The target is a DUF1327 domain-containing protein from Escherichia.

Target sequence: MKKYDMTVKSLNLENENVGAVLVVCSSQTPSIPLFTIRIDIERQEDVNLSFYELLALKKAATLIQQIADDLAVTA

Starting nanobody, numbered sequentially along the chain: QVQLQESGGGLVQAGGSLRLSCVASGRPVSKLIMVWFRQAPGKERKFVAAIYSGGTIDAESVKGRFTISRDNAKNTVHLQMNSLKPEDTAVYYCHSREPGKKEHYWGKGTQVTVSS

Co-folded model of the target and the binder:
Amino acid sequence: MKKYDMTVKSLNLENENVGAVLVVCSSQTPSIPLFTIRIDIERQEDVNLSFYELLALKKAATLIQQIADDLAVTA
Amino acid sequence: QVQLQESGGGLVQAGGSLRLSCVASGRPVSKLIMVWFRQAPGKERKFVAAIYSGGTIDAESVKGRFTISRDNAKNTVHLQMNSLKPEDTAVYYCHSREPGKKEHYWGKGTQVTVSS
């Protein structure tokens, strides 16, 4: 069964937003990227970078699952 | 009911550019996840790019060459396709889906042909 790995490549901290860039790879060929995902997250006080990394991963996973489900239902 | 209409396809030489448009009706594109897929003859339909309220997603095969964007006033999503290659030849489909719901819609597609 095909499996994907997702990693956060960068976090760009600005005054109002954190711009996250994530890369998705197949677990079978992890050096070959498949998708790049850009997510804007609202800047928050008194949180560390790990907070933004985790939130970016959760948002990306939800988006990818929704899109993948649409392909699986296509007639 | 959401209806999607693609336009902007055509024949172009390698290295050239095209701009695809997808006009939506029935729902504001700003509230949807809007997606471009493409399908080459005899191949599976493949993801190209998506735009949503919080950002974008790009397939690696088109990263740096294709740019997805949204015009909320015209309820339209665009795919700017630069540095086109023969392997970009496909029918390009506009797709929309409601975030967090199962409702989704497909356009009829627009043909893009890239020749040398």
């Amino acid at each position: 069964m095909k499996k994907y790995d997702m990693t956060v490549k960068s976090l760009n901290l600005e005054n109002e937003n954190v711009g996250a860039v994530l890369v998705v790879c197949s677990s079978q060929t992890p050096s070959i990227p498949l998708f790049t995902i850009r997510i804007d997250i609202e800047r928050q006080e008194d949180v560390n970078l790990s907070f933004y990394e985790l939130l970016a991963l959760k948002k990306a996973a939800t988006l990818i699952q929704q899109i993948a489900d649409d392909l699986a239902v296509t007639a | 009911q959401v209806q999607l209409q693609e336009s902007g396809g055509g024949l172009v030489q390698a290295g050239g550019s095209l701009r695809l448009s997808c006009v939506a009706s029935g729902r504001p594109v700003s509230k949807l996840i809007m997606v471009w897929f493409r399908q080459a003859p005899g191949k599976e339909r493949k993801f190209v790019a998506a735009i949503y309220s919080g950002g974008t997603i790009d397939a690696e095969s088109v990263k740096g060459r294709f740019t997805i964007s949204r015009d909320n006033a015209k309820n339209t999503v665009h795919l700017q396709m630069n540095s086109l290659k023969p392997e970009d030849t496909a029918v390009y489909y506009c797709h929309s889906r409601e975030p967090g719901k199962k409702e989704h819609y497909w356009g009829k597609g627009t043909q893009v042909t890239v020749s040398s």

Every structure and outcome here comes from a prediction model, and none has been measured in an assay.

What does G55A, in the binder's CDR2, do to the starting design? Predicted affinity increases. Glycine only grazes the target's R38, whereas alanine also comes near its I39 and L63. The methyl group may begin to fill a hydrophobic gap between the target's strand and helix. This mutant becomes the best design so far.

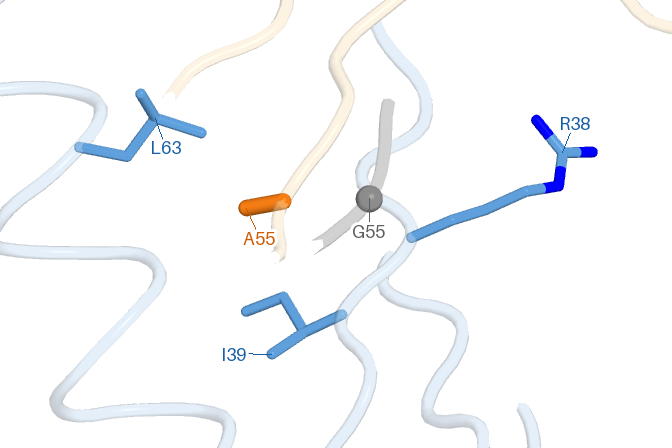
G55A near target R38, I39 and L63, with the old side chain gray, the new one orange and target residues blue. These views use one predicted model apiece and draw its polar contacts as dashes; the text follows the consensus of the predictions, so the two can differ.

How does D58E, further along CDR2, compare? Predicted affinity is essentially unchanged. Both residues make a backbone hydrogen bond with the target's T36, and the longer glutamate adds a salt bridge to its R38. That ion pair brings no evident benefit, perhaps because water competes for the charges. D58 stays.

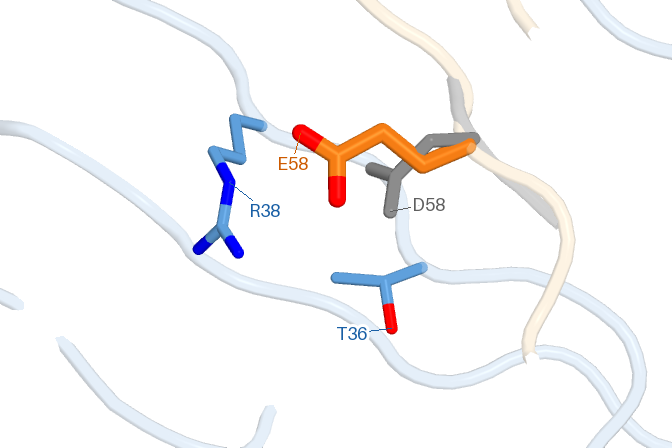
D58E with target T36 and R38.

What about T56N, also in CDR2? The mutant is far less likely to bind, by the model. Threonine's backbone is hydrogen-bonded to that of the target's R38, but with asparagine the model cannot place the binder reliably. Threonine favors an extended strand conformation, which may be what this pairing needs, so it is retained.

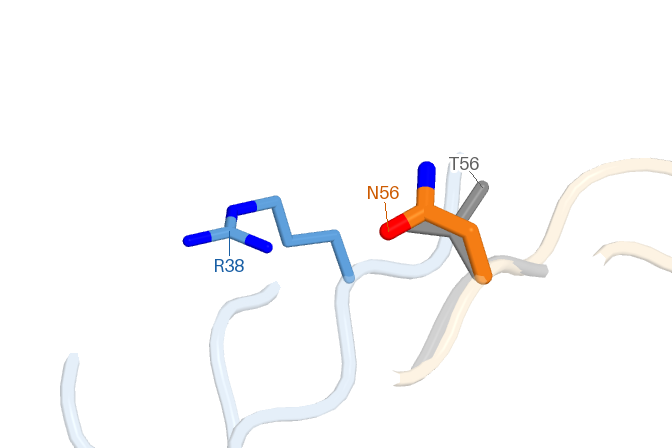
T56N with target R38.

How does the CDR1 pair I33T+V35L fare? It is predicted to destabilize the complex greatly. Binder I33 rests against Q66 and I67 on the target's helix; threonine hydrogen-bonds to Q66 but gives up the packing with I67. Leucine at 35 makes only glancing contacts, and binder F37 and F47 lose some of theirs. Lost hydrophobic packing is a plausible cause, though the two changes cannot be separated. Neither is kept.

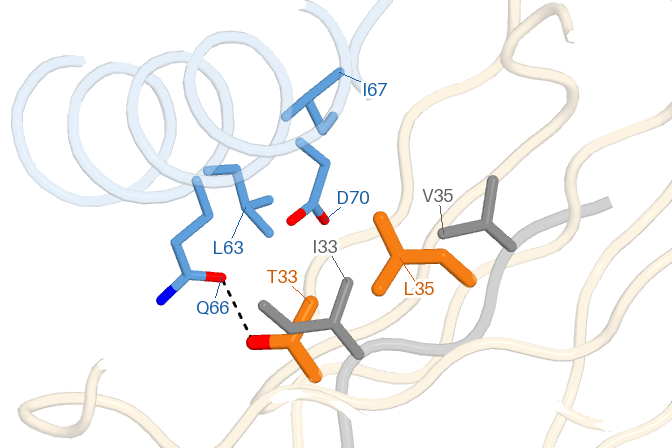
I33T+V35L with target L63, Q66, I67 and D70.

What happens with A55T? Predicted affinity decreases. Threonine presses against the target's I39 and L63, which alanine only brushes, so more contact is not necessarily better. A branched side chain with a hydroxyl may fit this nonpolar spot poorly. Alanine remains.

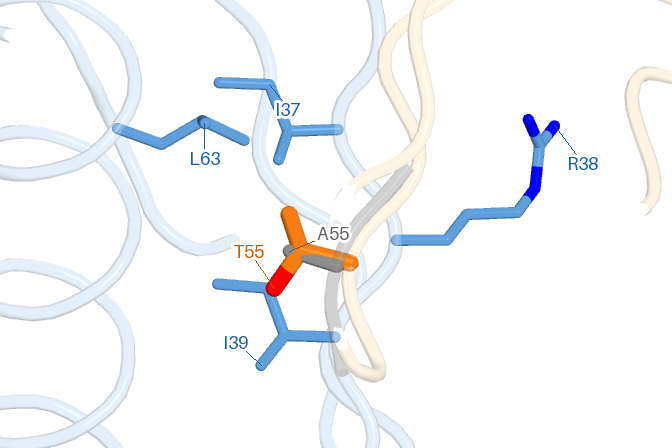
A55T with target I37, R38, I39 and L63.

And if two CDR2 neighbors change together, as in T56V+I57L? The predicted effect is strongly negative. Binder T56 pairs with the backbone of target R38, while I57 nestles among the target's F35, I37, L63, I67 and L71. The mutant has no dependable modelled arrangement, so its contacts cannot show which change is responsible. Even these conservative replacements are discarded.

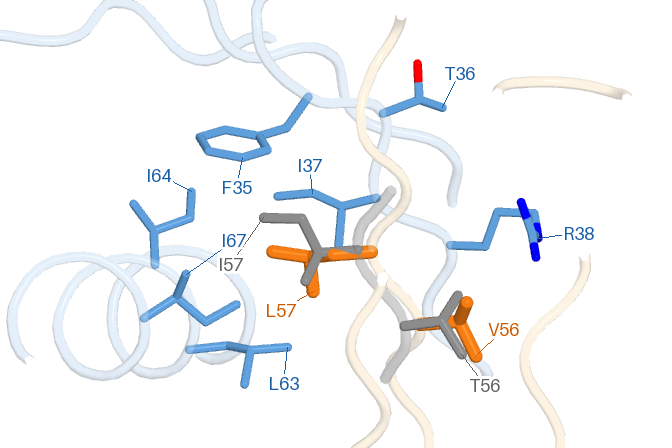
T56V+I57L with target F35, I37, R38, L63 and I67.

What follows from G54Y+G100Y, in CDR2 and CDR3? The pair is predicted to stabilize the complex. Binder position 54 keeps its backbone hydrogen bond to target D40, and its new ring lies against target K59. Position 100 keeps its backbone bond to target Q66 and now packs against that residue too. Both rings plausibly add buried surface without disturbing the backbone. The pair is carried forward in the best design so far.

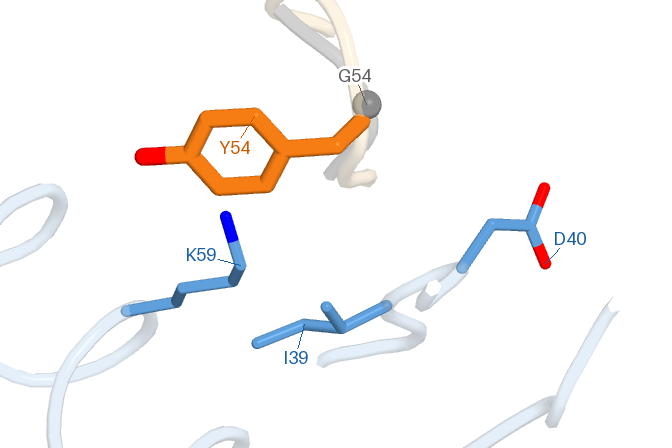
G54Y with target I39, D40 and K59.

Where does I57F+P99N stand against that design? It is far inferior by the score. Phenylalanine at binder position 57 still meets the target's I37 and L63 and reaches I64, but loses F35 and I67. In CDR3, asparagine gains a hydrogen bond to target Q66, which proline hardly reaches. The ring may be the wrong shape for the groove, although removing proline could also loosen the loop. Both are dropped.

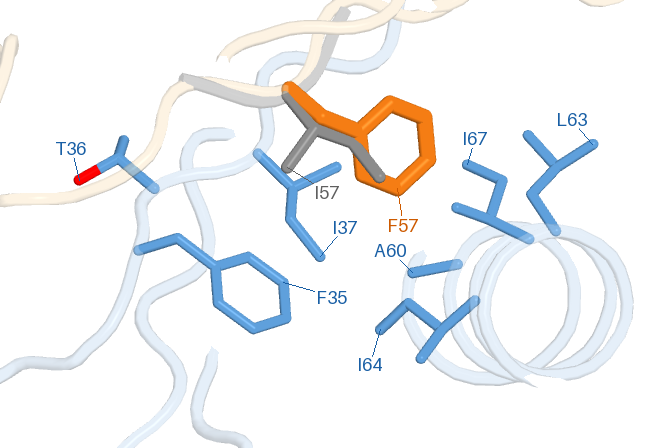
I57F with target F35, I37, L63, I64 and I67.

What is the result of T56D+Y100G? The mutant is less likely to bind, by the model. Aspartate preserves the backbone bond to target R38 and adds a salt bridge with it, while glycine gives up tyrosine's packing against target Q66. Either the lost ring or aspartate's weak strand preference could be the cost. Again an ion pair with R38 comes without an overall gain, and the changes are not kept.

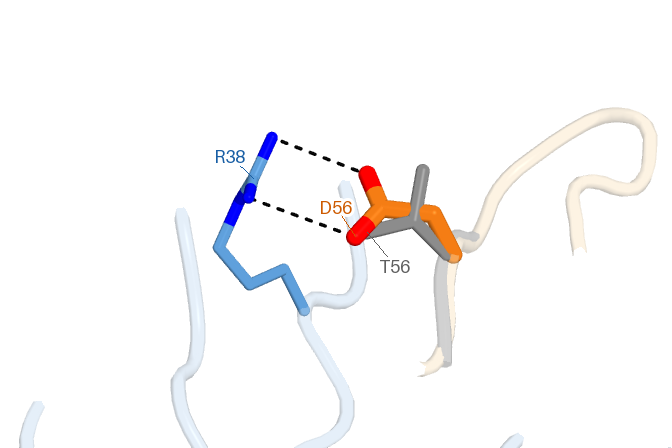
T56D with target R38.

How does Y54T+D58L perform? The predicted effect is about neutral. Threonine trades the ring's contact with target K59 for packing and an extra hydrogen bond with target D40, which may compensate. Leucine keeps the backbone bond to target T36, suggesting that binder position 58 works mainly through its main chain. The best design so far is unchanged.

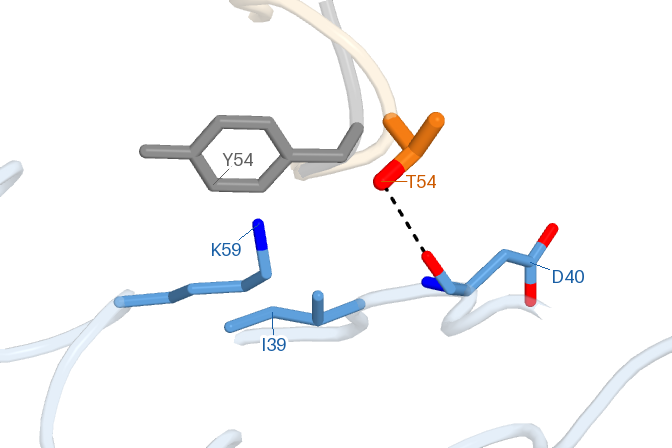
Y54T with target I39, D40 and K59.

What does K102N do in CDR3? The mutant is level by the score. Neither lysine nor asparagine makes lasting contact with the target, which probably explains why the charge matters so little here. K102 stays.

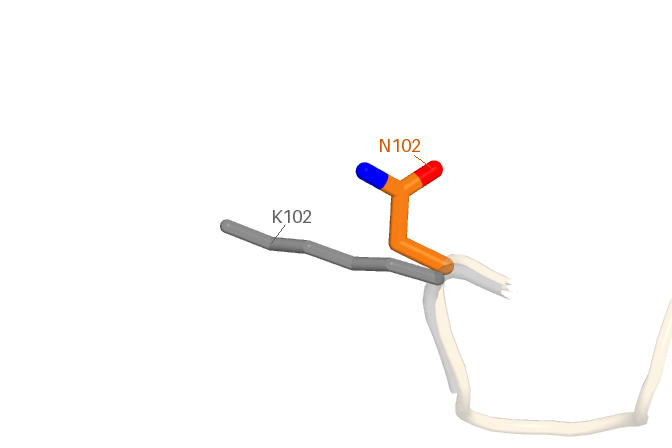
K102N, with no target residue close enough to be drawn.

What about Y54E+I57L? Predicted affinity decreases. Glutamate keeps the backbone bond to target D40 but loses the packing with target K59, and it puts a negative charge near that aspartate. Leucine holds on to the target's strand at F35 and I37 but lets go of its helix at L63 and I67. Either loss could account for the result, and neither change is adopted.

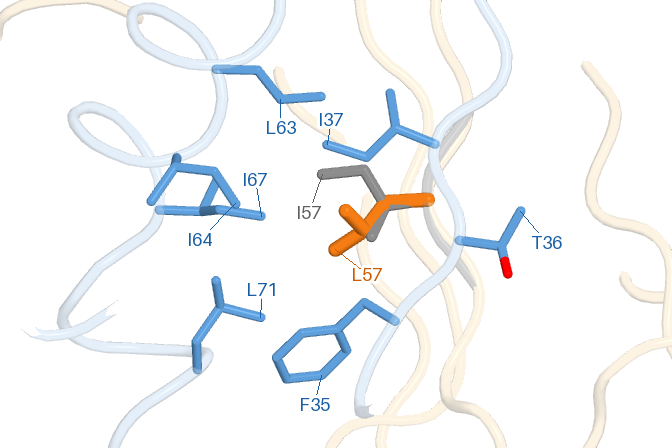
I57L with target F35, I37, L63 and I67.

How does the model respond to I57P? This change is predicted to destabilize the complex severely. Isoleucine bridges the target's strand and helix, whereas proline yields no trustworthy complex. Proline offers less hydrophobic reach and lacks a backbone NH, so it probably disrupts both the packing and the strand pairing on either side. I57 is retained.

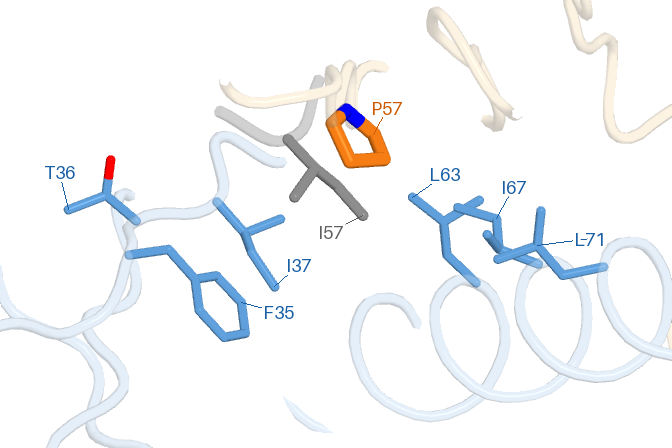
I57P with target F35, I37, L63 and I67.

What comes of V29I+Y52N, in CDR1 and CDR2? The mutant is superior by the score. Binder position 29 has no persistent target contact before or after, and asparagine at 52 rests on target L63 as tyrosine does. Elsewhere, binder I33 gains packing with target L63 and Q66, and Y54 hydrogen-bonds to the backbone of target K59, while Y100 and I57 lose some helix contacts. A smaller residue at 52 may let its neighbors settle, but V29I could also contribute. This is now the best design so far.

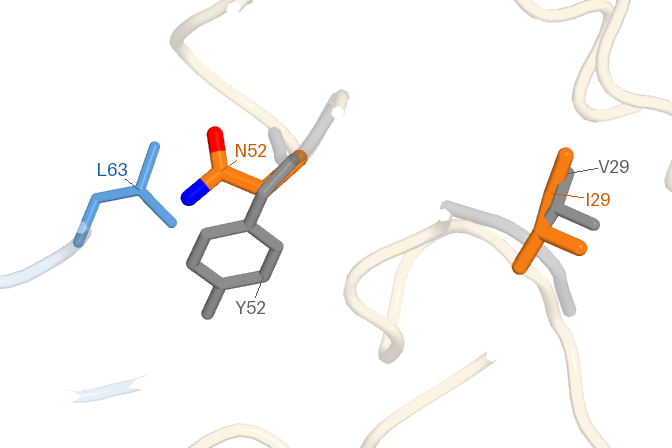
V29I+Y52N with target L63.

How does Y54N+A59D compare with it? The predicted effect is negative. Asparagine keeps the backbone bond to target D40 but loses both of tyrosine's interactions with target K59. At binder position 59, aspartate, like alanine, only skims the target's L34 and F35, and it also comes near T74. The pair is set aside.

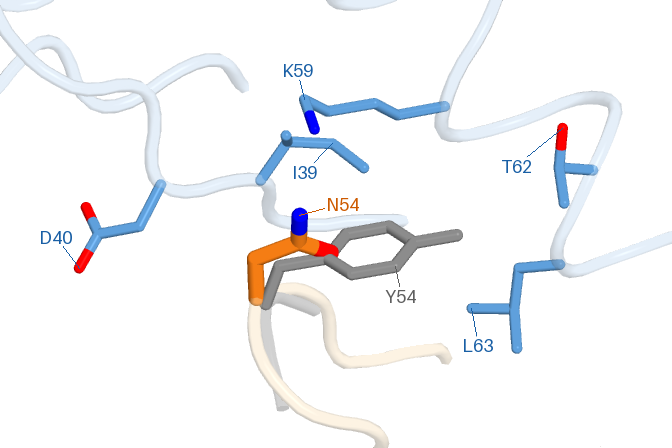
Y54N with target I39, D40 and K59.

What does A59D do alone? Predicted affinity holds steady, and the light contacts with target L34 and F35 persist. This points to Y54N as the costly part of the previous mutant, probably because it loses K59 without the extra hold on D40 that threonine gains. A59 stays.

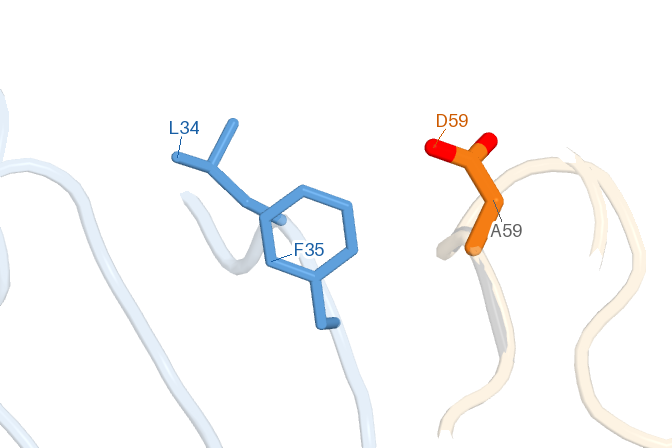
A59D with target L34 and F35.

What is the effect of N52F+S53G in CDR2? The mutant is inferior by the score. Phenylalanine still contacts target L63, and position 53 stays clear of the target. However, binder I33 loses L63 and Y54 shifts from target K59 toward D40, even as Y100 regains target Q66. This fits the idea that a ring at 52 crowds its neighbors, though glycine may also make the loop too flexible. Neither change is kept.

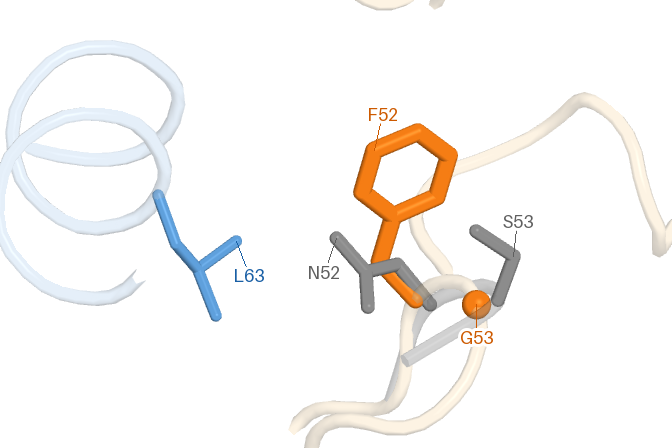
N52F+S53G with target L63.

What about H104Q in CDR3? The mutant is about as likely to bind, by the model. Histidine only just reaches target D70, and glutamine makes no regular contact, so there seems to be little to lose. H104 remains.

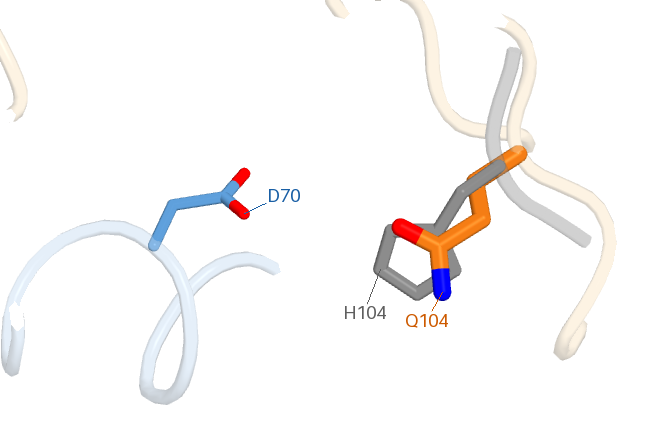
H104Q with target D70.

How does A55T+Y100S turn out? Predicted affinity decreases sharply. Threonine adds target L63 to alanine's contact with I39, while serine, like tyrosine, only grazes target Q66. Binder I33 loses its packing with target Q66 and I67, and F47 loses target L71, suggesting that the binder shifts on the helix. A55T is unfavorable alone in an earlier design, but Y100S may share the blame. Both are left out.

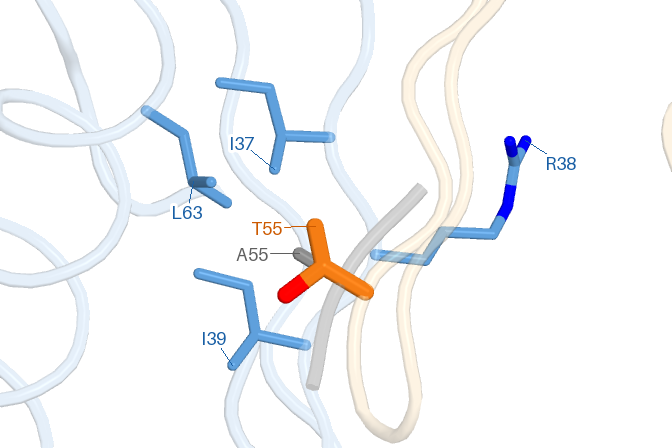
A55T with target I37, R38, I39 and L63.

The best design overall carries V29I+Y52N+G54Y+G55A+G100Y. It is far superior to the start by the score, and its interface is predicted with confidence.

Its sequence: QVQLQESGGGLVQAGGSLRLSCVASGRPISKLIMVWFRQAPGKERKFVAAINSYATIDAESVKGRFTISRDNAKNTVHLQMNSLKPEDTAVYYCHSREPYKKEHYWGKGTQVTVSS

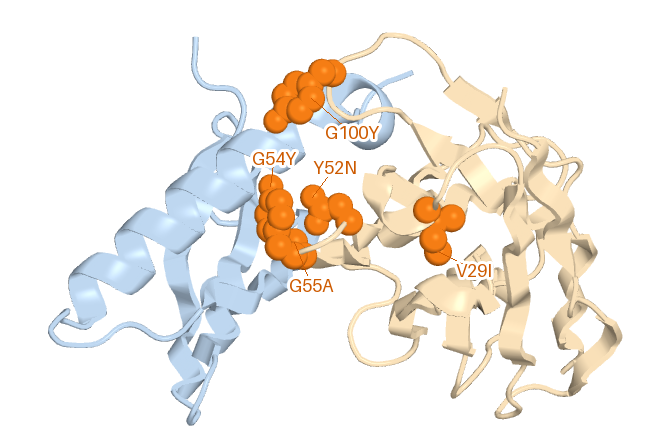
The whole final complex, target pale blue and binder pale orange, with side chains that differ from the start as orange spheres.

For this target, the predictions favor a binder that pairs with the edge of the strand while covering the adjacent helix. Binder positions 54, 56, 58 and 60 make backbone hydrogen bonds to target D40, R38, T36 and L34. Threonine is preferred at 56, while 58 and 59 tolerate other side chains. Between strand and helix, the model favors isoleucine at 57, against target F35, I37 and L63, and a small nonpolar alanine at 55, against target I39. Tyrosine at 54 reaches target K59, and asparagine fares better than an aromatic ring at 52, though only in paired changes.

Along the helix, binder I33, F37 and F47 supply hydrophobic cover from target L63 to L71, and binder H95 and R97 give target D70 a hydrogen bond and a salt bridge. Most of these are never varied, so their importance is inferred from contacts. The predictions argue against replacing T56 or I57, putting threonine at 55, or making position 54 asparagine, and they show no gain from mutants that add a salt bridge to target R38.